The target is a DUF488 family protein from the Terrabacteria group.

Target sequence: MTSTQVRVQRVYDTRRADGGARVLVDRVWPRGISKKDLHLDDWNSDVAPSSGLRKWYGHDPGKFAEFRRRYHAELREPNARQALERLLDQARDGVLVLLTATKDVEHSHAAVLADLLQR

Starting antibody Fv, with heavy (HC) and light (LC) chains each numbered sequentially: VH: QVQLVQSGAEVKKPGSSVKVSCKASGYTSTNYHYSWVRQAPGQGLEYLGIILSESGSPNYNEKFKGRVTITADKSTSTAYMELSSLRSEDTAVYYCAREDYNEYDYPSDFDVWGQGTMVTVSS VL: DVVMTQSPLSLPVTLGQPASISCRSSQSLVDEDGDNQLYWFQQRPGQSPRRLIYKASNRDSGVPDRFSGSGSGTDFTLKISRVEAEDVGVYYCMQILEMPDTFGQGTKLEIK

All structures and binding effects described here are computed, not measured.

## Variant 1

Problem: What does LC D31→W do in CDR-L1?

Solution: It is predicted to weaken binding greatly. The aspartate only grazes target V28, and with tryptophan the complex has no reliable modelled arrangement. Added bulk or lost charge may disturb the loop, but so light a contact does not settle the cause. The starting design remains the baseline.

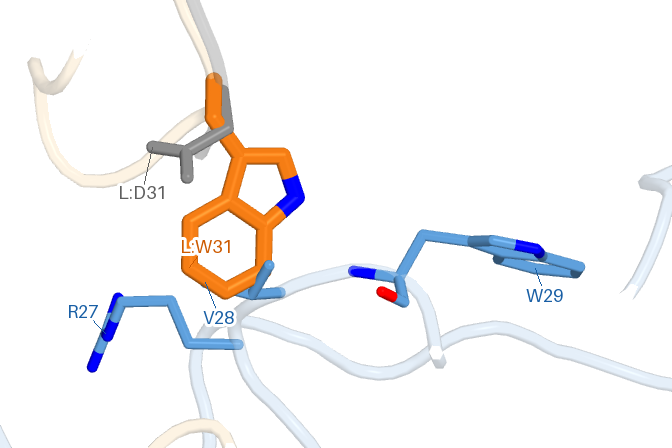
LC D31→W laid onto the earlier pose near target R27, V28 and W29, with the old side chain gray, the new one orange and target residues blue. The close-ups each come from a single predicted structure, whose polar contacts are dashed; only those that persist from model to model count as bonds in the text.

## Variant 2

Problem: HC D100→R reverses a charge in CDR-H3. How does it fare?

Solution: The edit is computed to be favorable. The aspartate's salt bridge to target K103 disappears, and arginine finds no lasting partner. Hydrogen bonds appear elsewhere, however: HC N31 to target K103, HC N59 to target D37, and LC D33 to target S51. The benefit therefore seems indirect. This variant becomes the baseline.

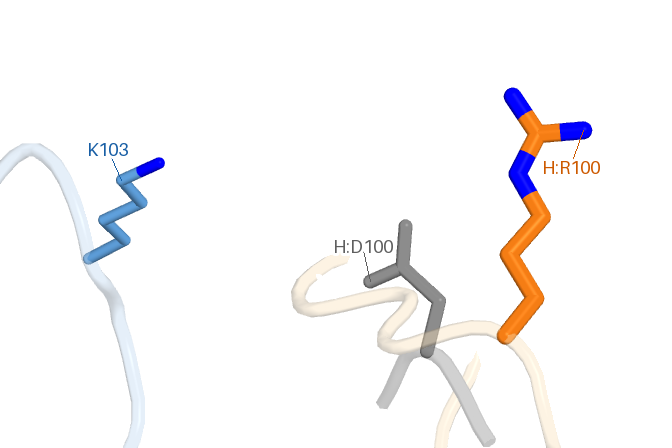
HC D100→R with target K103.

## Variant 3

Problem: Does LC M99→L in CDR-L3 make a difference?

Solution: Predicted binding is about the same. Leucine keeps methionine's packing against target G32 and S34 and adds target I33, so either hydrophobic side chain appears to suit this loop. The baseline keeps methionine.

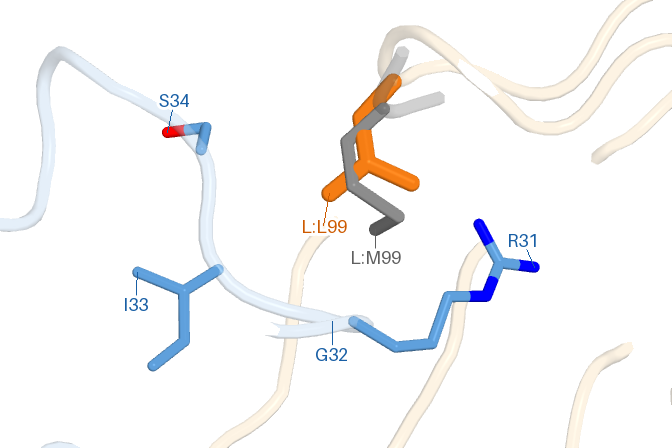
LC M99→L beside target R31, G32, I33 and S34.

## Variant 4

Problem: What follows when LC D33→F puts an aromatic ring in CDR-L1?

Solution: The variant is far less likely to bind, by the model. Aspartate rests against target V28, hydrogen-bonds to target S51 and forms a salt bridge with target R54. Phenylalanine can make neither polar interaction, which may be why no dependable pose emerges. The edit is dropped.

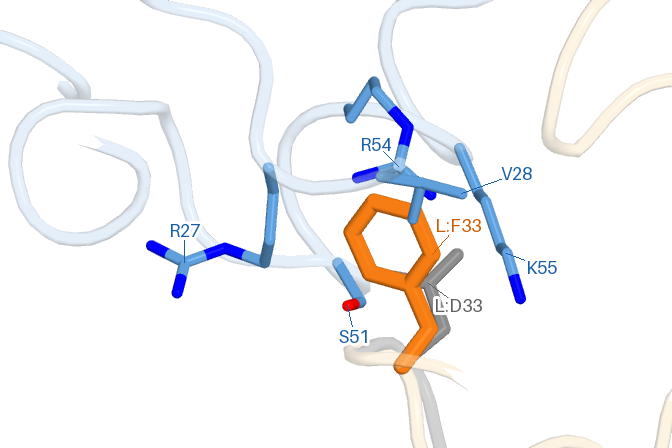
LC D33→F superimposed on the earlier pose, with target R27, V28, S51, R54 and K55.

## Variant 5

Problem: LC D33→E keeps the charge and lengthens the side chain. What is the effect?

Solution: It is predicted to weaken binding. Glutamate retains the contacts with target V28, S51 and R54 and also packs against target R27, while neighboring LC E32 loses its own packing there. The extra methylene may shift the loop, suggesting that length matters as well as charge. Aspartate stays.

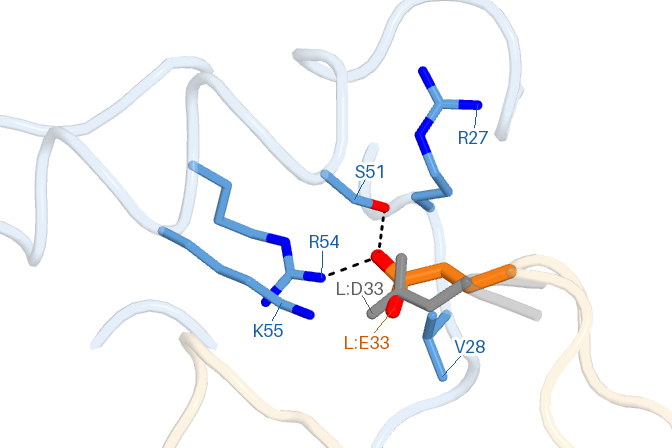
LC D33→E among target R27, V28, S51, R54 and K55.

## Variant 6

Problem: How does a longer amide, HC N31→Q, perform in CDR-H1?

Solution: The edit is computed to be neutral. Asparagine hydrogen-bonds to target K103, whereas glutamine packs against that lysine and bonds to target R10. HC K74 also comes near the like-charged target K103, possibly offsetting any gain. The baseline is unchanged.

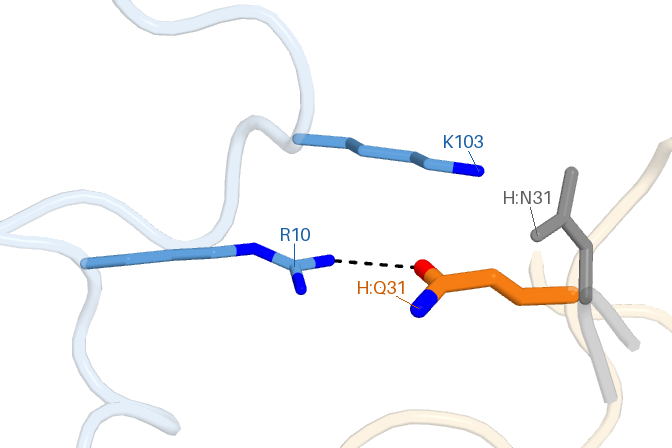
HC N31→Q with target R10 and K103.

## Variant 7

Problem: What comes of adding an acid to CDR-H2 with HC S55→D?

Solution: The variant is about as likely to bind as the baseline, by the model. Aspartate preserves serine's packing against target Y12 and adds a salt bridge to target R10. The cost of stripping water from the charges may cancel their attraction. Serine is retained.

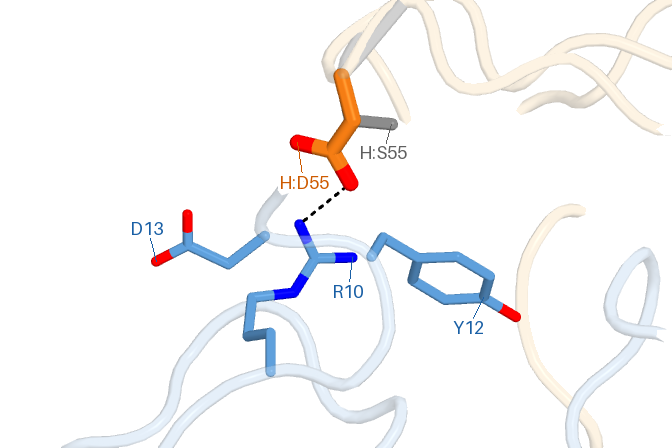
HC S55→D near target R10, Y12 and D13.

## Variant 8

Problem: HC E99→L trades a CDR-H3 acid for a hydrophobic residue. What happens?

Solution: Predicted binding hardly moves. Leucine still lies against target R31 but gives up the salt bridge. HC L52 gains packing with target I33, and HC E54 with target R10. Meanwhile HC N31, H33 and Y101 lose contacts with target K103, R31 and Y12, respectively. These shifts may balance out, and the edit is not kept.

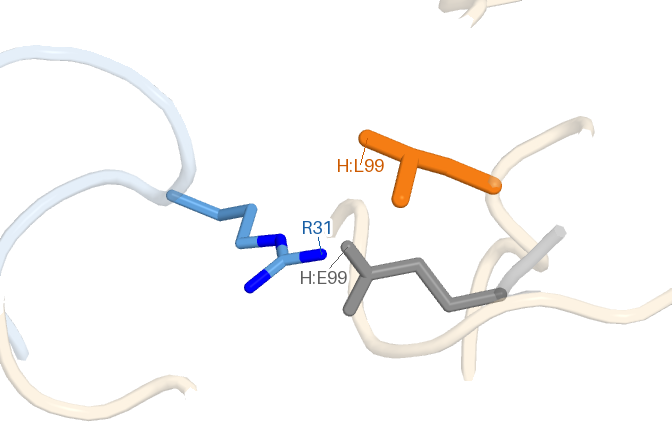
HC E99→L beside target R31.

## Variant 9

Problem: How does CDR-L1 respond to a neutral amide, LC D33→Q?

Solution: The edit is computed to be strongly unfavorable. Where aspartate engages target V28, S51 and R54, the glutamine variant cannot be placed with confidence. Glutamine is about the size of glutamate yet does more harm, which points to the negative charge facing target R54 as important. The baseline stands.

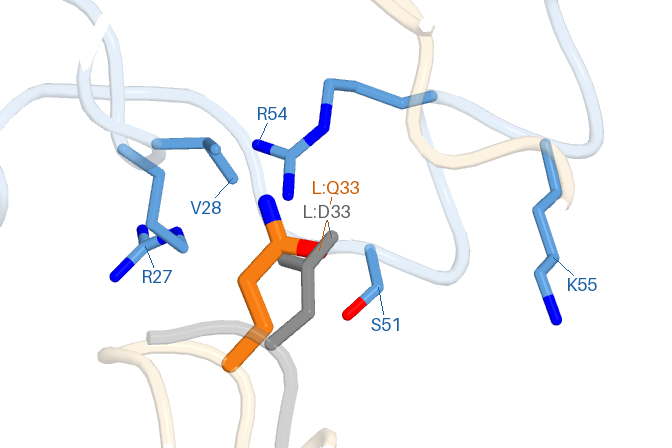
LC D33→Q with target R27, V28, S51, R54 and K55.

## Variant 10

Problem: HC H33→F exchanges one ring for another in CDR-H1. What is the result?

Solution: It is predicted to strengthen binding. In the baseline, histidine packs against target R31, while phenylalanine reaches both target R31 and Y12. HC Y104 also gains a hydrogen bond to target H59. The larger, nonpolar ring probably fills the space by the tyrosine and arginine better. The edit is carried forward.

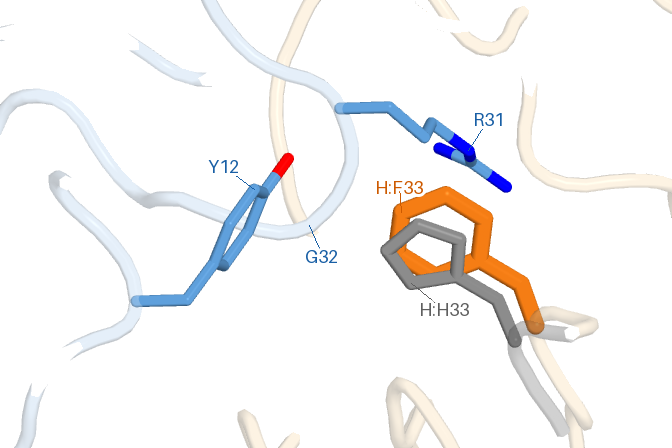
HC H33→F near target Y12, R31 and G32.

## Variant 11

Problem: What does HC Y104→P do in CDR-H3?

Solution: Its computed effect is neutral. Tyrosine lies against target R54, G58 and H59 and hydrogen-bonds to the histidine, while proline only brushes target H59 and T102. LC E32 loses its packing with target V28, and LC D33 its bond to target S51. A new salt bridge from HC D105 to target R54 may compensate. Tyrosine stays.

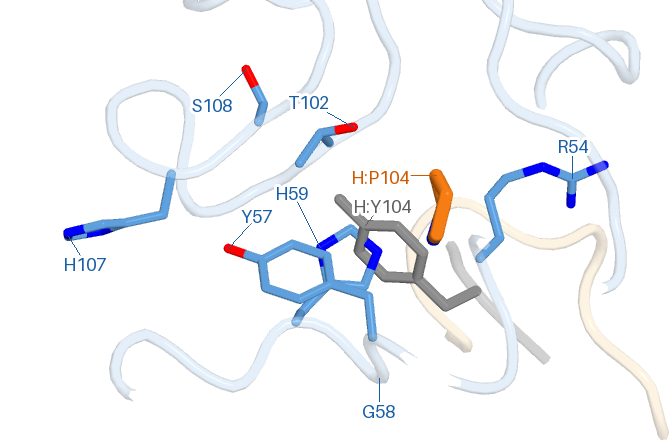
HC Y104→P with nearby target residues including R54, G58, H59 and T102.

## Variant 12

Problem: LC E32→N replaces a CDR-L1 acid with a shorter amide. How does it compare?

Solution: By the model, this variant is more likely to bind. Glutamate packs against target R27, V28 and W43 without forming a salt bridge. Asparagine still touches target R27 and hydrogen-bonds to its backbone and to target S45, which suggests a better polar match. HC I50 and E99 also gain packing with target R31, and HC Y104 exchanges its bond to target H59 for one from its backbone to target R54. The edit joins the baseline.

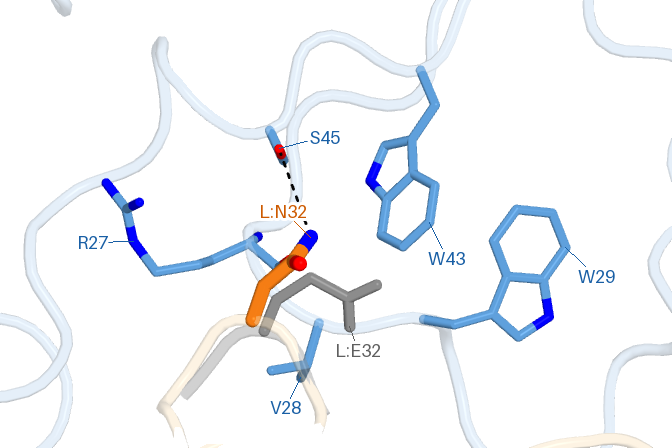
LC E32→N among target R27, V28, W29, W43 and S45.

## Variant 13

Problem: What changes when HC L52→Q makes CDR-H2 more polar?

Solution: Binding is predicted to stay about level. Both side chains pack against target Y12, so this contact apparently does not require leucine. LC D33 loses its hydrogen bond to target S51 at no evident cost. The baseline keeps leucine.

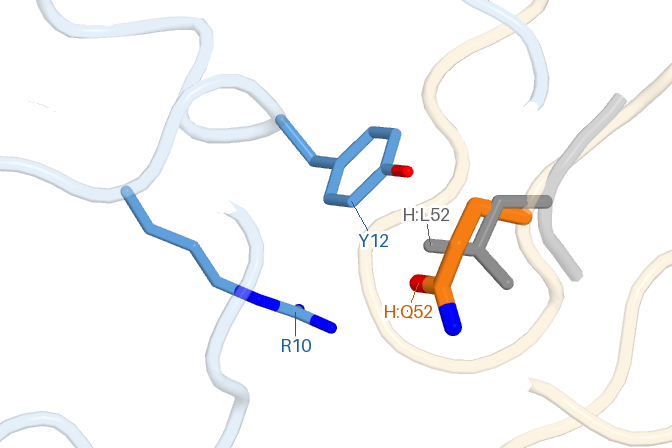
HC L52→Q beside target R10 and Y12.

## Variant 14

Problem: LC N32→D adds a charge to CDR-L1 with little change in shape. What follows?

Solution: The edit is computed to be unfavorable. Aspartate still touches target R27 but loses the hydrogen bonds to its backbone and to target S45. Like glutamate, it lacks the amide's hydrogen-bond donor, a plausible reason why both acids trail asparagine. HC S55 gains packing with target Y12, but HC I50, D105 and Y106 lose contacts with target R31, K55 and V28, respectively. Asparagine remains.

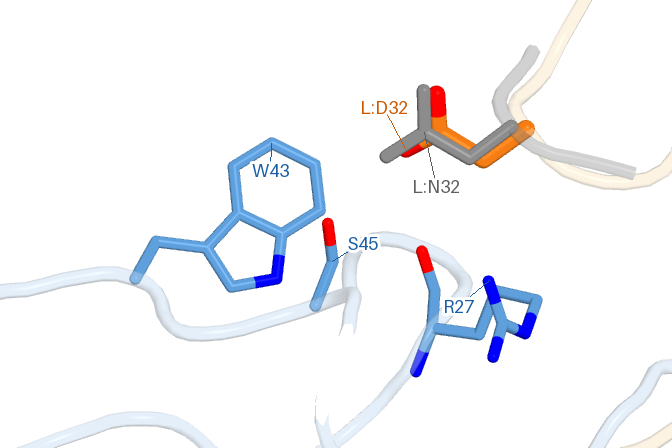
LC N32→D with target R27, W43 and S45.

## Variant 15

Problem: What is the effect of trimming a CDR-H3 side chain with HC Y106→A?

Solution: The model finds the variant about equally likely to bind. Tyrosine packs against target V28, whereas alanine makes no persistent contact. Hydrogen bonds from the HC Y104 backbone to target R54 and from LC D33 to target S51 also vanish. The contacts do not explain this tolerance. The edit is not adopted.

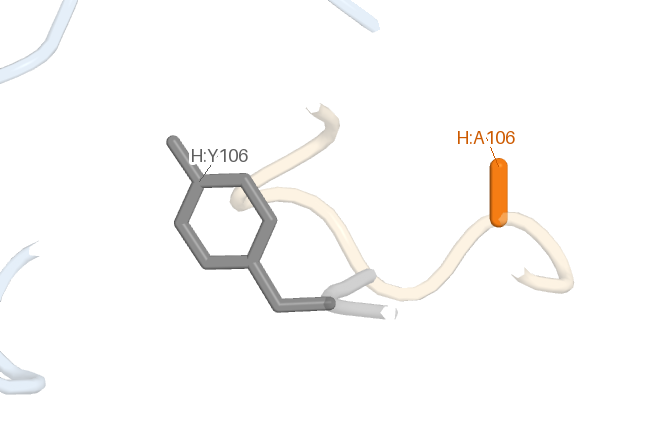
HC Y106→A, with the old binder laid onto the new pose and no target residue near enough to draw.

## Variant 16

Problem: How does HC I50→Y fare in CDR-H2?

Solution: It is predicted to weaken binding. Isoleucine packs against target R31 and G32. Tyrosine keeps only the glycine contact, adding a hydrogen bond to its backbone. HC Y104 loses its packing with target G58, and HC D105 loses both packing and a salt bridge with target K55. The larger ring may nudge the binder out of position, and the baseline keeps isoleucine.

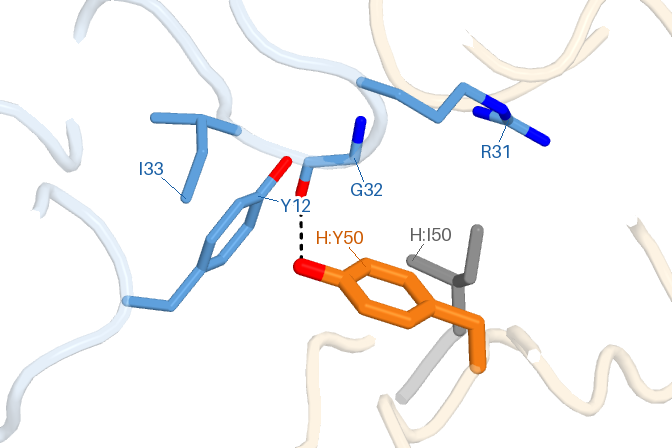
HC I50→Y near target Y12, R31, G32 and I33.

## The final design

The best design carries HC D100→R + HC H33→F + LC E32→N. It is far more likely to bind than the start, by the model, and its interface is predicted with confidence.

Final sequence: VH: QVQLVQSGAEVKKPGSSVKVSCKASGYTSTNYFYSWVRQAPGQGLEYLGIILSESGSPNYNEKFKGRVTITADKSTSTAYMELSSLRSEDTAVYYCARERYNEYDYPSDFDVWGQGTMVTVSS VL: DVVMTQSPLSLPVTLGQPASISCRSSQSLVDNDGDNQLYWFQQRPGQSPRRLIYKASNRDSGVPDRFSGSGSGTDFTLKISRVEAEDVGVYYCMQILEMPDTFGQGTKLEIK

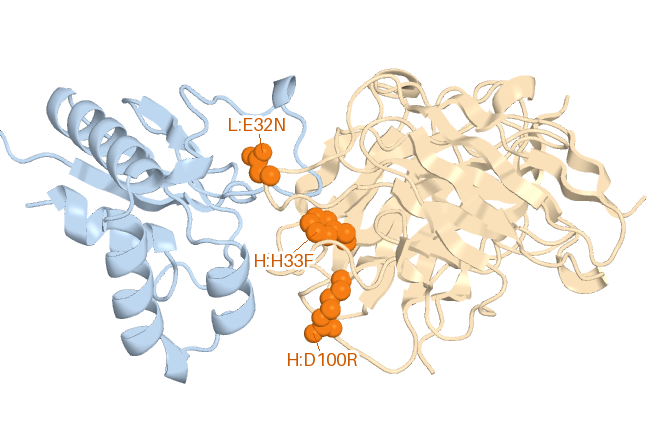
The whole final complex, with the target pale blue, the binder pale orange and side chains that differ from the start as orange spheres.

## What this target wants

In CDR-L1, the predictions favor a short acid at LC 33, facing target S51 and R54, and a short neutral amide at LC 32, bonding to target S45 and the backbone of target R27. Around target Y12, R31 and G32, they favor nonpolar packing from phenylalanine at HC 33 and isoleucine at HC 50. Arginine is preferred to aspartate at HC 100, apparently for indirect reasons.

Acids also meet the target's basic surface in the final model: HC E54 pairs with target R10, HC E99 and LC D101 with target R31, LC E98 with target K35, HC E62 with target K36, and HC D105 with target K55. Yet adding a salt bridge at HC 55 or removing one at HC 99 leaves predicted binding similar, as do the edits tried at HC 31, 52, 104 and 106 and LC 99.

The predictions argue against tryptophan at LC 31, an acid at LC 32, tyrosine at HC 50, and a longer acid or, especially, an uncharged residue at LC 33.